Reshaping a nanobody against a Marinobacter monooxygenase

The target was an antibiotic biosynthesis monooxygenase from Marinobacter: MIAREWKCRVPEAHSAGFTGYLYETGIKDSSATPGFLGAQIFRRSLPAKIELTLITYWDKLESIKAFAGNDISRARLYPEDEVYELEPDLSVQHYEVIEHQFSAEQRG

The starting binder was a nanobody: QVQLVESGGGLVQAGGSLRLSCAASGFTSKKPNSYWYRQAPGKEREWVAAIGRIFGTPEYADSVKGRFTISRDNAKNTVYLQMNSLKPEDTAVYYCYVVLGKSYWGQGTQVTVSA

Structure prediction before any mutation:
């Protein structure tokens, strides 16, 4: 299992709006790609901004190429990012998931 | 054309309540991300509250958390700001702001809170 990590920052005012936009663009497109296993969005506060992290989970790197193209290290950006005053990372990191656990109560 | 009309402003005593409305026209079927901003005399415009179009998640500036509530009536294309426990420092012109592809500002409604 491979995790694909992308980070960005938005003003606090745009946190709720951009989170929904990220779902409509990043997650929905990824979930339509064969080999997609799941996604998470993390949020934390920074001075005057909110950092959002999109984690997508994949069965193998080859499946990510179908979503992101041959250079999987590049972020896939969308139109209208400018309206949210987005500060995107332009590159993404990939990790081998060697262990994960969720309680039975979180399944669902 | 997209138009935003704020209403519900006025004069109120400290500790009182007001409900602002922002009626949107010119949108066809999609709900925008919706925001309230305010500008006090001699100050910069500041963000107050937001509600996301996809999940309906509300967000608030620290200065209004627990006193103000943003909500949306999708049938009326209207966003509300319920303002409770008002303070003189809440005195400002309140602006509706929406995002759906493009961004749009309302004309503003005056809120005055007397001591």
């Amino acid at each position: 299992m491979i995790a694909r990590e992308w980070k960005c920052r938005v003003p606090e005012a745009h946190s709720a709006g951009f989170t929904g936009y990220l779902y409509e663009t990043g997650i929905k497109d990824s979930s339509a790609t064969p080999g997609f296993l799941g996604a998470q969005i993390f949020r934390r506060s920074l001075p005057a901004k909110i950092e959002l992290t999109l984690i997508t989970y994949w069965d193998k790197l080859e499946s990510i190429k179908a979503f992101a193209g041959n250079d999987i290290s590049r972020a896939r950006l969308y139109p209208e990012d400018e309206v949210y005053e987005l500060e995107p990372d332009l590159s993404v990191q990939h990790y081998e998931v060697i262990e994960h656990q969720f309680s039975a109560e979180q399944r669902g | 054309q997209v138009q935003l009309v704020e209403s519900g402003g006025g004069l109120v005593q400290a500790g009182g309540s007001l409900r602002l409305s922002c009626a949107a026209s010119g949108f066809t079927s999609k709900k925008p991300n919706s925001y309230w901003y305010r500008q006090a005399p001699g100050k910069e415009r500041e963000w107050v509250a937001a509600i996301g179009r996809i999940f309906g998640t509300p967000e608030y500036a620290d200065s209004v958390k627990g006193r103000f509530t943003i909500s949306r009536d999708n049938a009326k294309n209207t966003v509300y700001l319920q303002m409770n426990s008002l303070k003189p420092e809440d005195t400002a012109v309140y602006y509706c702001y929406v995002v759906l592809g493009k961004s749009y500002w309302g004309q503003g409604t005056q809120v005055t809170v007397s001591a």

The target's site comprised a helical stretch from Glu12 to Glu24, helical Val83 and Tyr84, Arg43 on a strand and Glu80 in a loop. Numbering runs sequentially along each chain, not by an antibody scheme. Every structure and binding outcome here was computed, not measured.

The first variant combined Ile54Met, Phe55Tyr and Glu59Asp in CDR2. Ile54 had rested against the target's Gly20 and Glu24, Phe55 against Thr19, Gly20 and Tyr23, and Glu59 had formed a salt bridge with Arg43. Carrying these changes, the binder was probably weaker than the starting design. No reliable pose emerged, and no single change could be blamed.

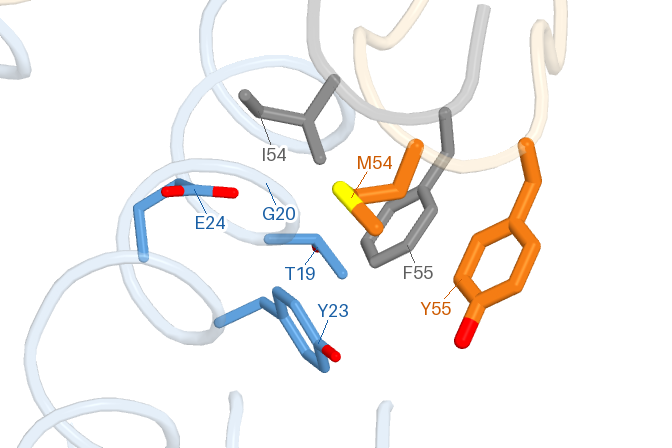
Ile54Met and Phe55Tyr by target Thr19, Gly20, Tyr23 and Glu24, with old side chains gray, new ones orange and target residues blue. Here and below, any dashes link polar atoms that lie close in one sampled model; the discussion ignores those that don't recur across predictions.

Ala50Gly removed a CDR2 methyl group that grazed the target's Ala13. We'd expect this variant to bind more weakly than the starting design. Its placement became uncertain, perhaps because glycine loosened the backbone.

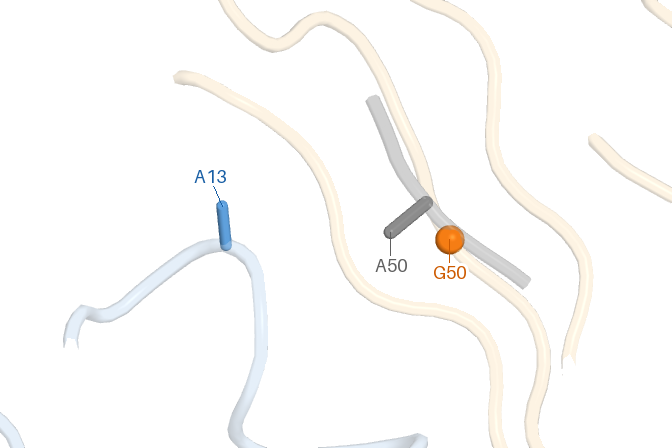
Ala50Gly near target Ala13.

Asn33Asp changed a CDR1 residue that lay against the target's Gly17 and hydrogen-bonded to Tyr84. The bottom line was greatly improved predicted binding, making this the best design so far. Both contacts remained, so the likely gain was in their quality: a charged carboxylate can accept a stronger hydrogen bond from a tyrosine hydroxyl than an amide can.

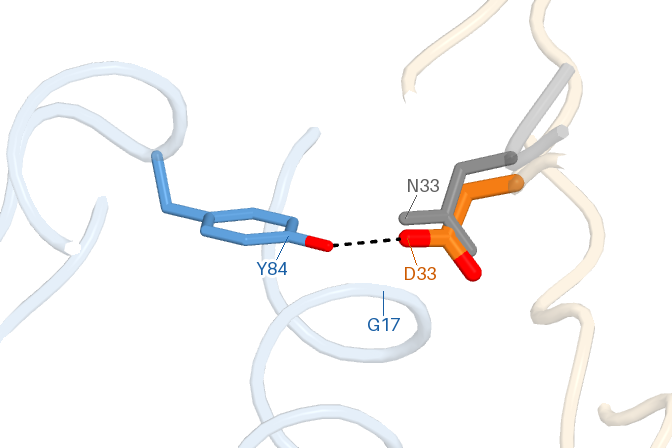
Asn33Asp with target Gly17 and Tyr84.

Asp33Tyr, Tyr35Trp and Ala50Pro came together. Besides the positions just discussed, they altered Tyr35 in CDR1, which touched the target's Ala13 and His14 and hydrogen-bonded to the latter. Binding was expected to decrease sharply relative to the best design so far. There was no dependable pose; crowding, the lost carboxylate or proline's rigidity could each have contributed.

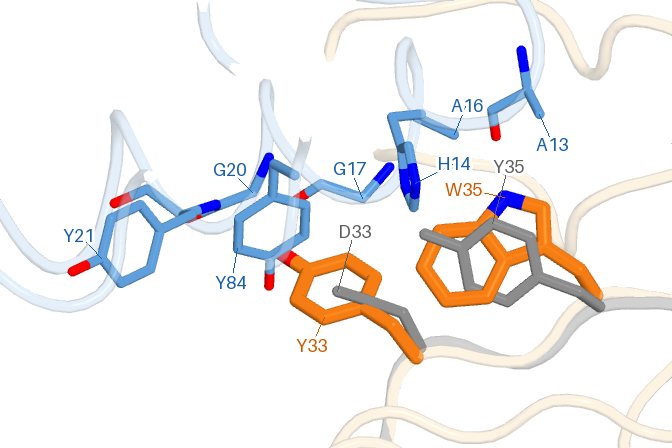
Asp33Tyr and Tyr35Trp laid onto the earlier pose, by target Ala13, His14, Gly17 and Tyr84.

Ser103Pro altered a CDR3 residue that only brushed the target's Val83. Modelled binding came out weaker than for the best design so far. Proline kept that faint touch, so the contacts did not explain the loss.

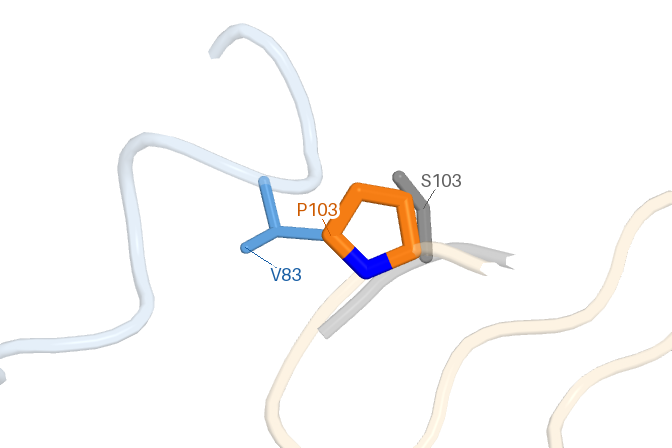
Ser103Pro near target Val83.

Tyr35Arg put a long, positive side chain where the ring had met the target's Ala13 and His14. Carrying it, the binder was probably far weaker. The complex could not be placed with confidence, suggesting that this patch accommodated a charge poorly.

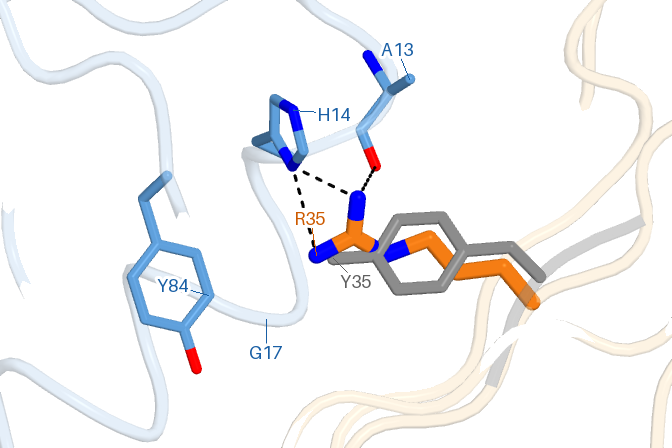
Tyr35Arg with target Ala13, His14, Gly17 and Tyr84.

Tyr35Phe removed only the hydroxyl from that same residue, which hydrogen-bonded to the target's His14. We'd expect weaker binding here than for the best design so far. The ring still met His14, but both the hydrogen bond and the Ala13 contact disappeared, apparently with nothing to compensate.

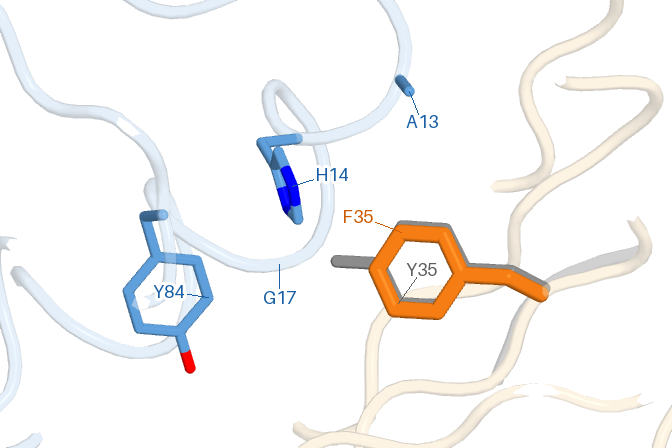
Tyr35Phe with target Ala13, His14, Gly17 and Tyr84.

The next variant joined Ile54Ala with Tyr97Trp and Gly101Thr in CDR3. Ile54 had covered the target's Gly20 and Glu24, while Tyr97 skimmed His14 and Gly101 skimmed Val83. The predicted bottom line was much poorer binding. No trustworthy pose remained to separate lost packing in CDR2 from added bulk in CDR3.

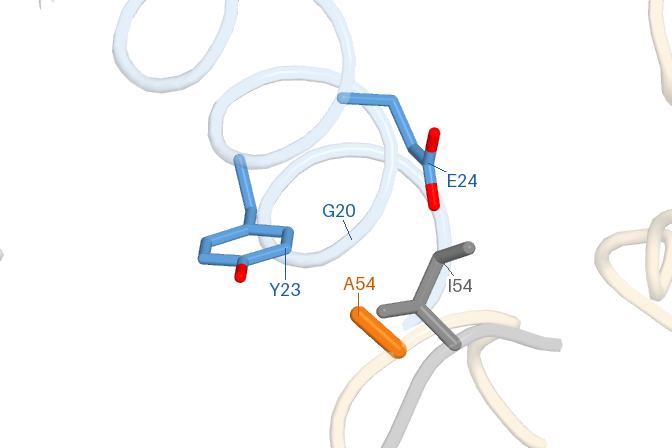
Ile54Ala with target Gly20, Tyr23 and Glu24.

Val99Arg replaced a CDR3 side chain nestled against the target's Val83 and Tyr84. Binding was expected to fall steeply. Arginine kept only Val83, while the binder's Tyr35 lost hold of His14 and its Phe55 left Gly20. A long, charged residue on this hydrophobic patch seemed to disturb the wider interface.

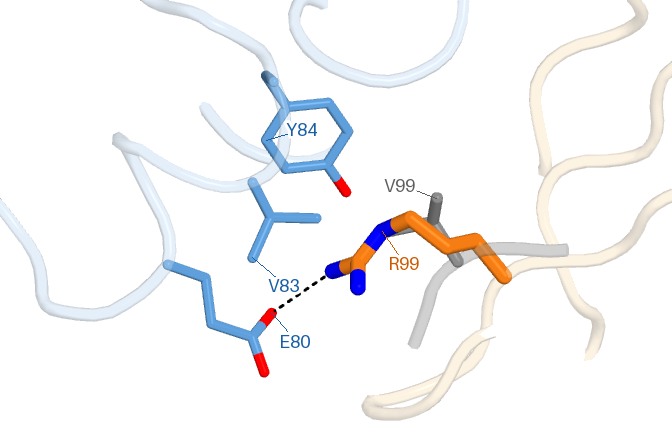
Val99Arg with target Glu80, Val83 and Tyr84.

Tyr35Ile exchanged the ring that touched the target's Ala13 and hydrogen-bonded to His14 for a branched aliphatic group. Predicted binding came out stronger, and this became the best design so far, with Asp33 retained. Isoleucine touched both residues without a hydrogen bond. The binder's Glu59 gained packing on Ala16 and its Tyr97 on His14, and its Asp62 no longer sat near the like-charged Glu12. A compact side chain may have let the surfaces settle together, which phenylalanine's ring apparently had not.

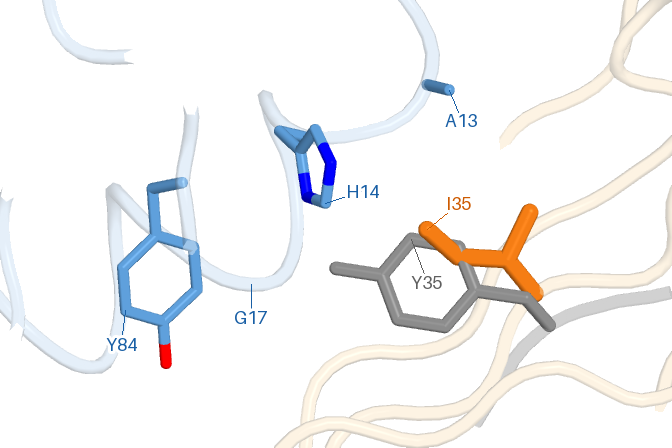
Tyr35Ile with target Ala13, His14, Gly17 and Tyr84.

Asp33Asn, Arg53Lys and Val99Ile then altered three neighbors of the target's Tyr84. Asp33 hydrogen-bonded to it and Val99 packed against it; Arg53 in CDR2 by now hydrogen-bonded to it too, while forming a salt bridge with Glu24. Carrying all three changes, the binder was probably much weaker than the best design so far. Conservative as each looked, together they left no credible pose.

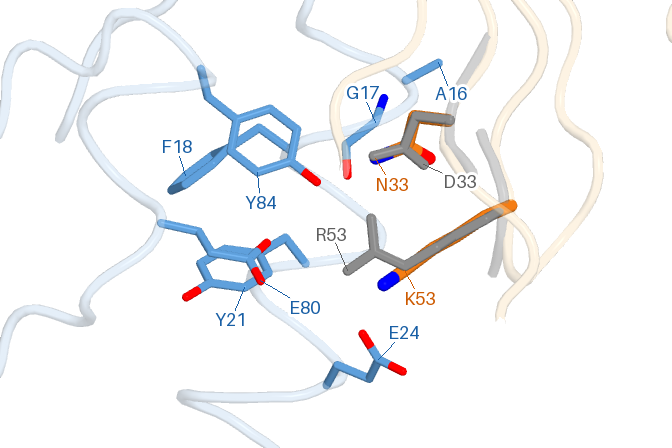
Arg53Lys and Asp33Asn laid onto the earlier pose, by target Gly17, Glu24 and Tyr84.

Ile54Ser put a small polar residue where isoleucine had covered the target's Gly20 and Glu24. We'd expect far weaker binding from this variant. The pose was unresolved. Glycine leaves an exposed patch on a helix, and serine probably lacked the hydrophobic bulk to cover it.

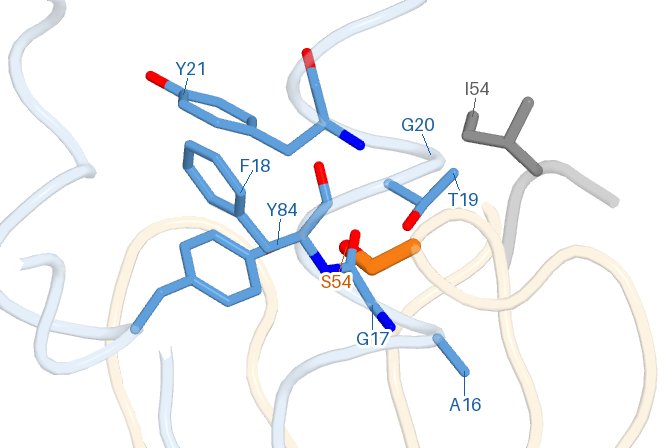
Ile54Ser laid onto the earlier pose, by target Thr19, Gly20 and Tyr21.

Asp33Asn, now alone, restored the original amide opposite the target's Gly17 and Tyr84. The bottom line was much poorer computed binding. The binder had no convincing placement, which again pointed to the carboxylate. This reversion could by itself have accounted for the earlier loss alongside Arg53Lys and Val99Ile.

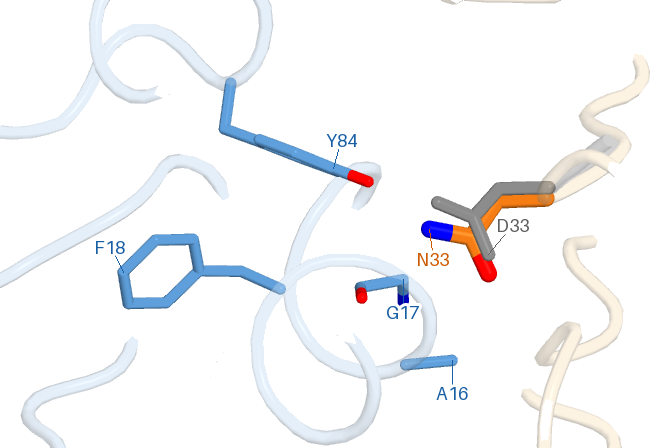
Asp33Asn laid onto the earlier pose, by target Gly17 and Tyr84.

Leu100Arg changed a CDR3 residue with no lasting target contact. Binding was expected to decrease relative to the best design so far. Arginine found no partner either, but the binder's Asp33 lost Gly17 and Tyr84, and its Arg53 lost Tyr84. The effect was presumably indirect, perhaps through the loop's shape.

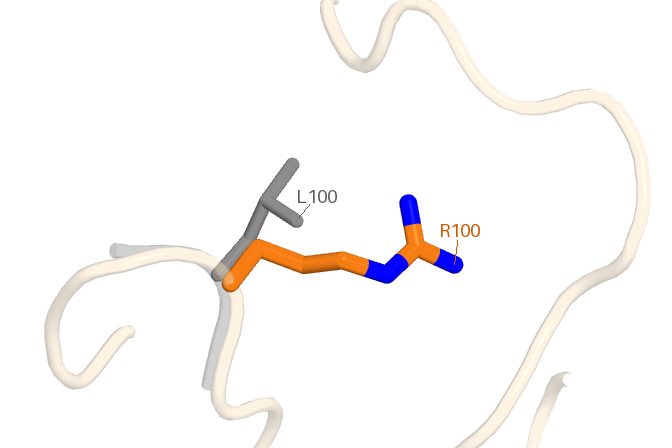
Leu100Arg, with no target residue close enough to draw.

Thr28Gly and Pro32Tyr, at CDR1 positions without steady target contacts, came with Ile54Val, over the target's Gly20 and Glu24. Modelled binding came out stronger, and all three changes joined the best design so far. Valine kept both contacts and added Tyr23, while the CDR1 residues still made none. A snugger fit at 54 was plausible, but so was a reshaped CDR1, and no variant separated them.

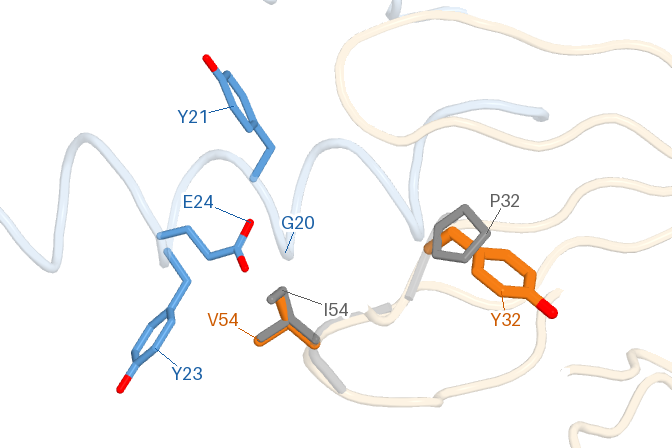
Ile54Val and Pro32Tyr with target Gly20, Tyr21, Tyr23 and Glu24.

Gly101Glu added an acid where CDR3 lightly touched the target's Glu80 and Val83. Carrying it, the binder was probably weaker than the best design so far. Those touches persisted, but the binder's Ile35 lost His14, its Tyr37 lost Ala13, and its Arg53 lost the bridge to Glu24. Repulsion from Glu80 or reduced loop flexibility may have nudged the binder.

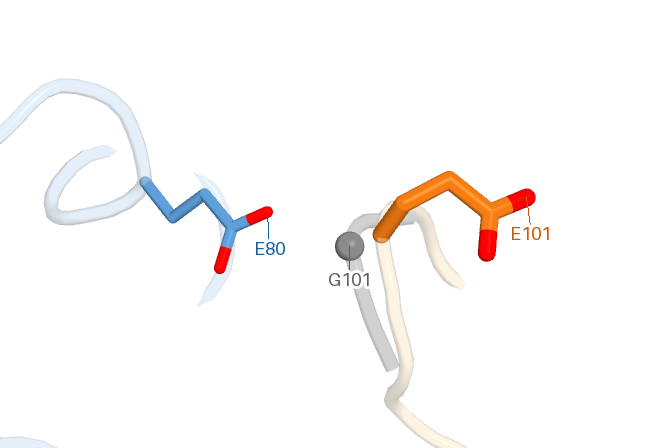
Gly101Glu near target Glu80.

Arg53Thr shortened the side chain that reached the target's Glu24 and Tyr84. We'd expect binding to be much weaker. Threonine made no stable contact and the binder shifted, suggesting that arginine's reach and charge had anchored it.

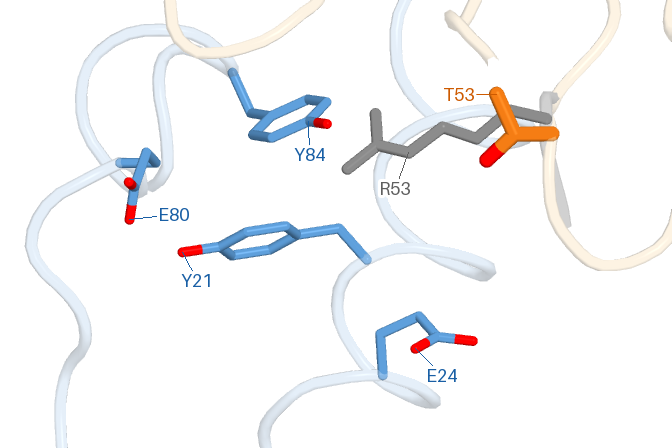
Arg53Thr with target Tyr21, Glu24, Glu80 and Tyr84.

Asp33Gly removed the side chain that met the target's Gly17 and Tyr84. The predicted bottom line was far poorer binding. No reliable pose was found, consistent with a need for the carboxylate.

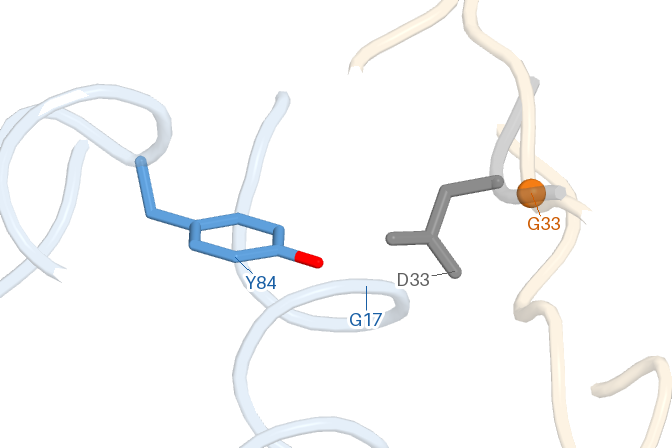
Asp33Gly laid onto the earlier pose, by target Gly17 and Tyr84.

The best design overall carried Thr28Gly, Pro32Tyr, Asn33Asp, Tyr35Ile and Ile54Val. It had a confidently modelled interface and was predicted to bind far better than the starting design.

Its sequence was: QVQLVESGGGLVQAGGSLRLSCAASGFGSKKYDSIWYRQAPGKEREWVAAIGRVFGTPEYADSVKGRFTISRDNAKNTVYLQMNSLKPEDTAVYYCYVVLGKSYWGQGTQVTVSA

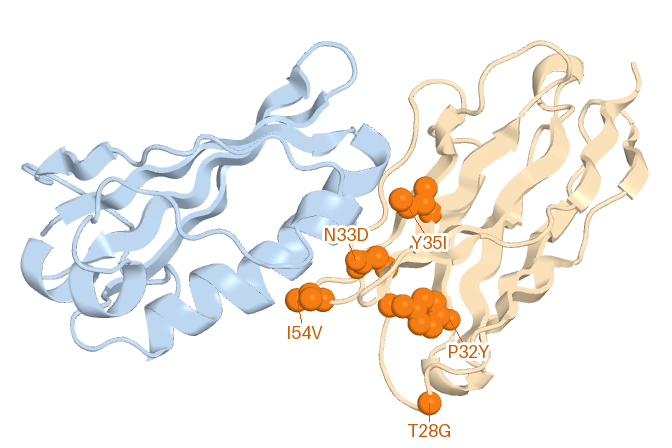
The final complex, with the target pale blue, the binder pale orange and side chains that differ from the start as orange spheres.

So what did this target want? The predictions favored two polar anchors on the binder: aspartate at 33, hydrogen-bonded to the target's Tyr84, and arginine at 53, reaching both Tyr84 and Glu24. Around them they favored compact, branched hydrophobic residues: isoleucine at 35 against the target's Ala13 and His14, valine or isoleucine at 54 over Gly20, and valine at 99 against Val83 and Tyr84.

The binder's Phe55 lay on the target's Thr19, Gly20 and Tyr23, Tyr37 and Trp47 on Ala13, and Tyr97 on His14, while Glu59 held Ser15, Ala16 and Arg43. None of these was varied alone, so their preferences remained open.

The predictions disfavored asparagine or glycine at 33, threonine at 53, serine at 54, phenylalanine at 35, and arginine on the packing positions 35 and 99. They also favored leaving the binder's Ala50, Leu100, Gly101 and Ser103 alone: each touched the target little or not at all, yet the changes tried there lowered predicted binding.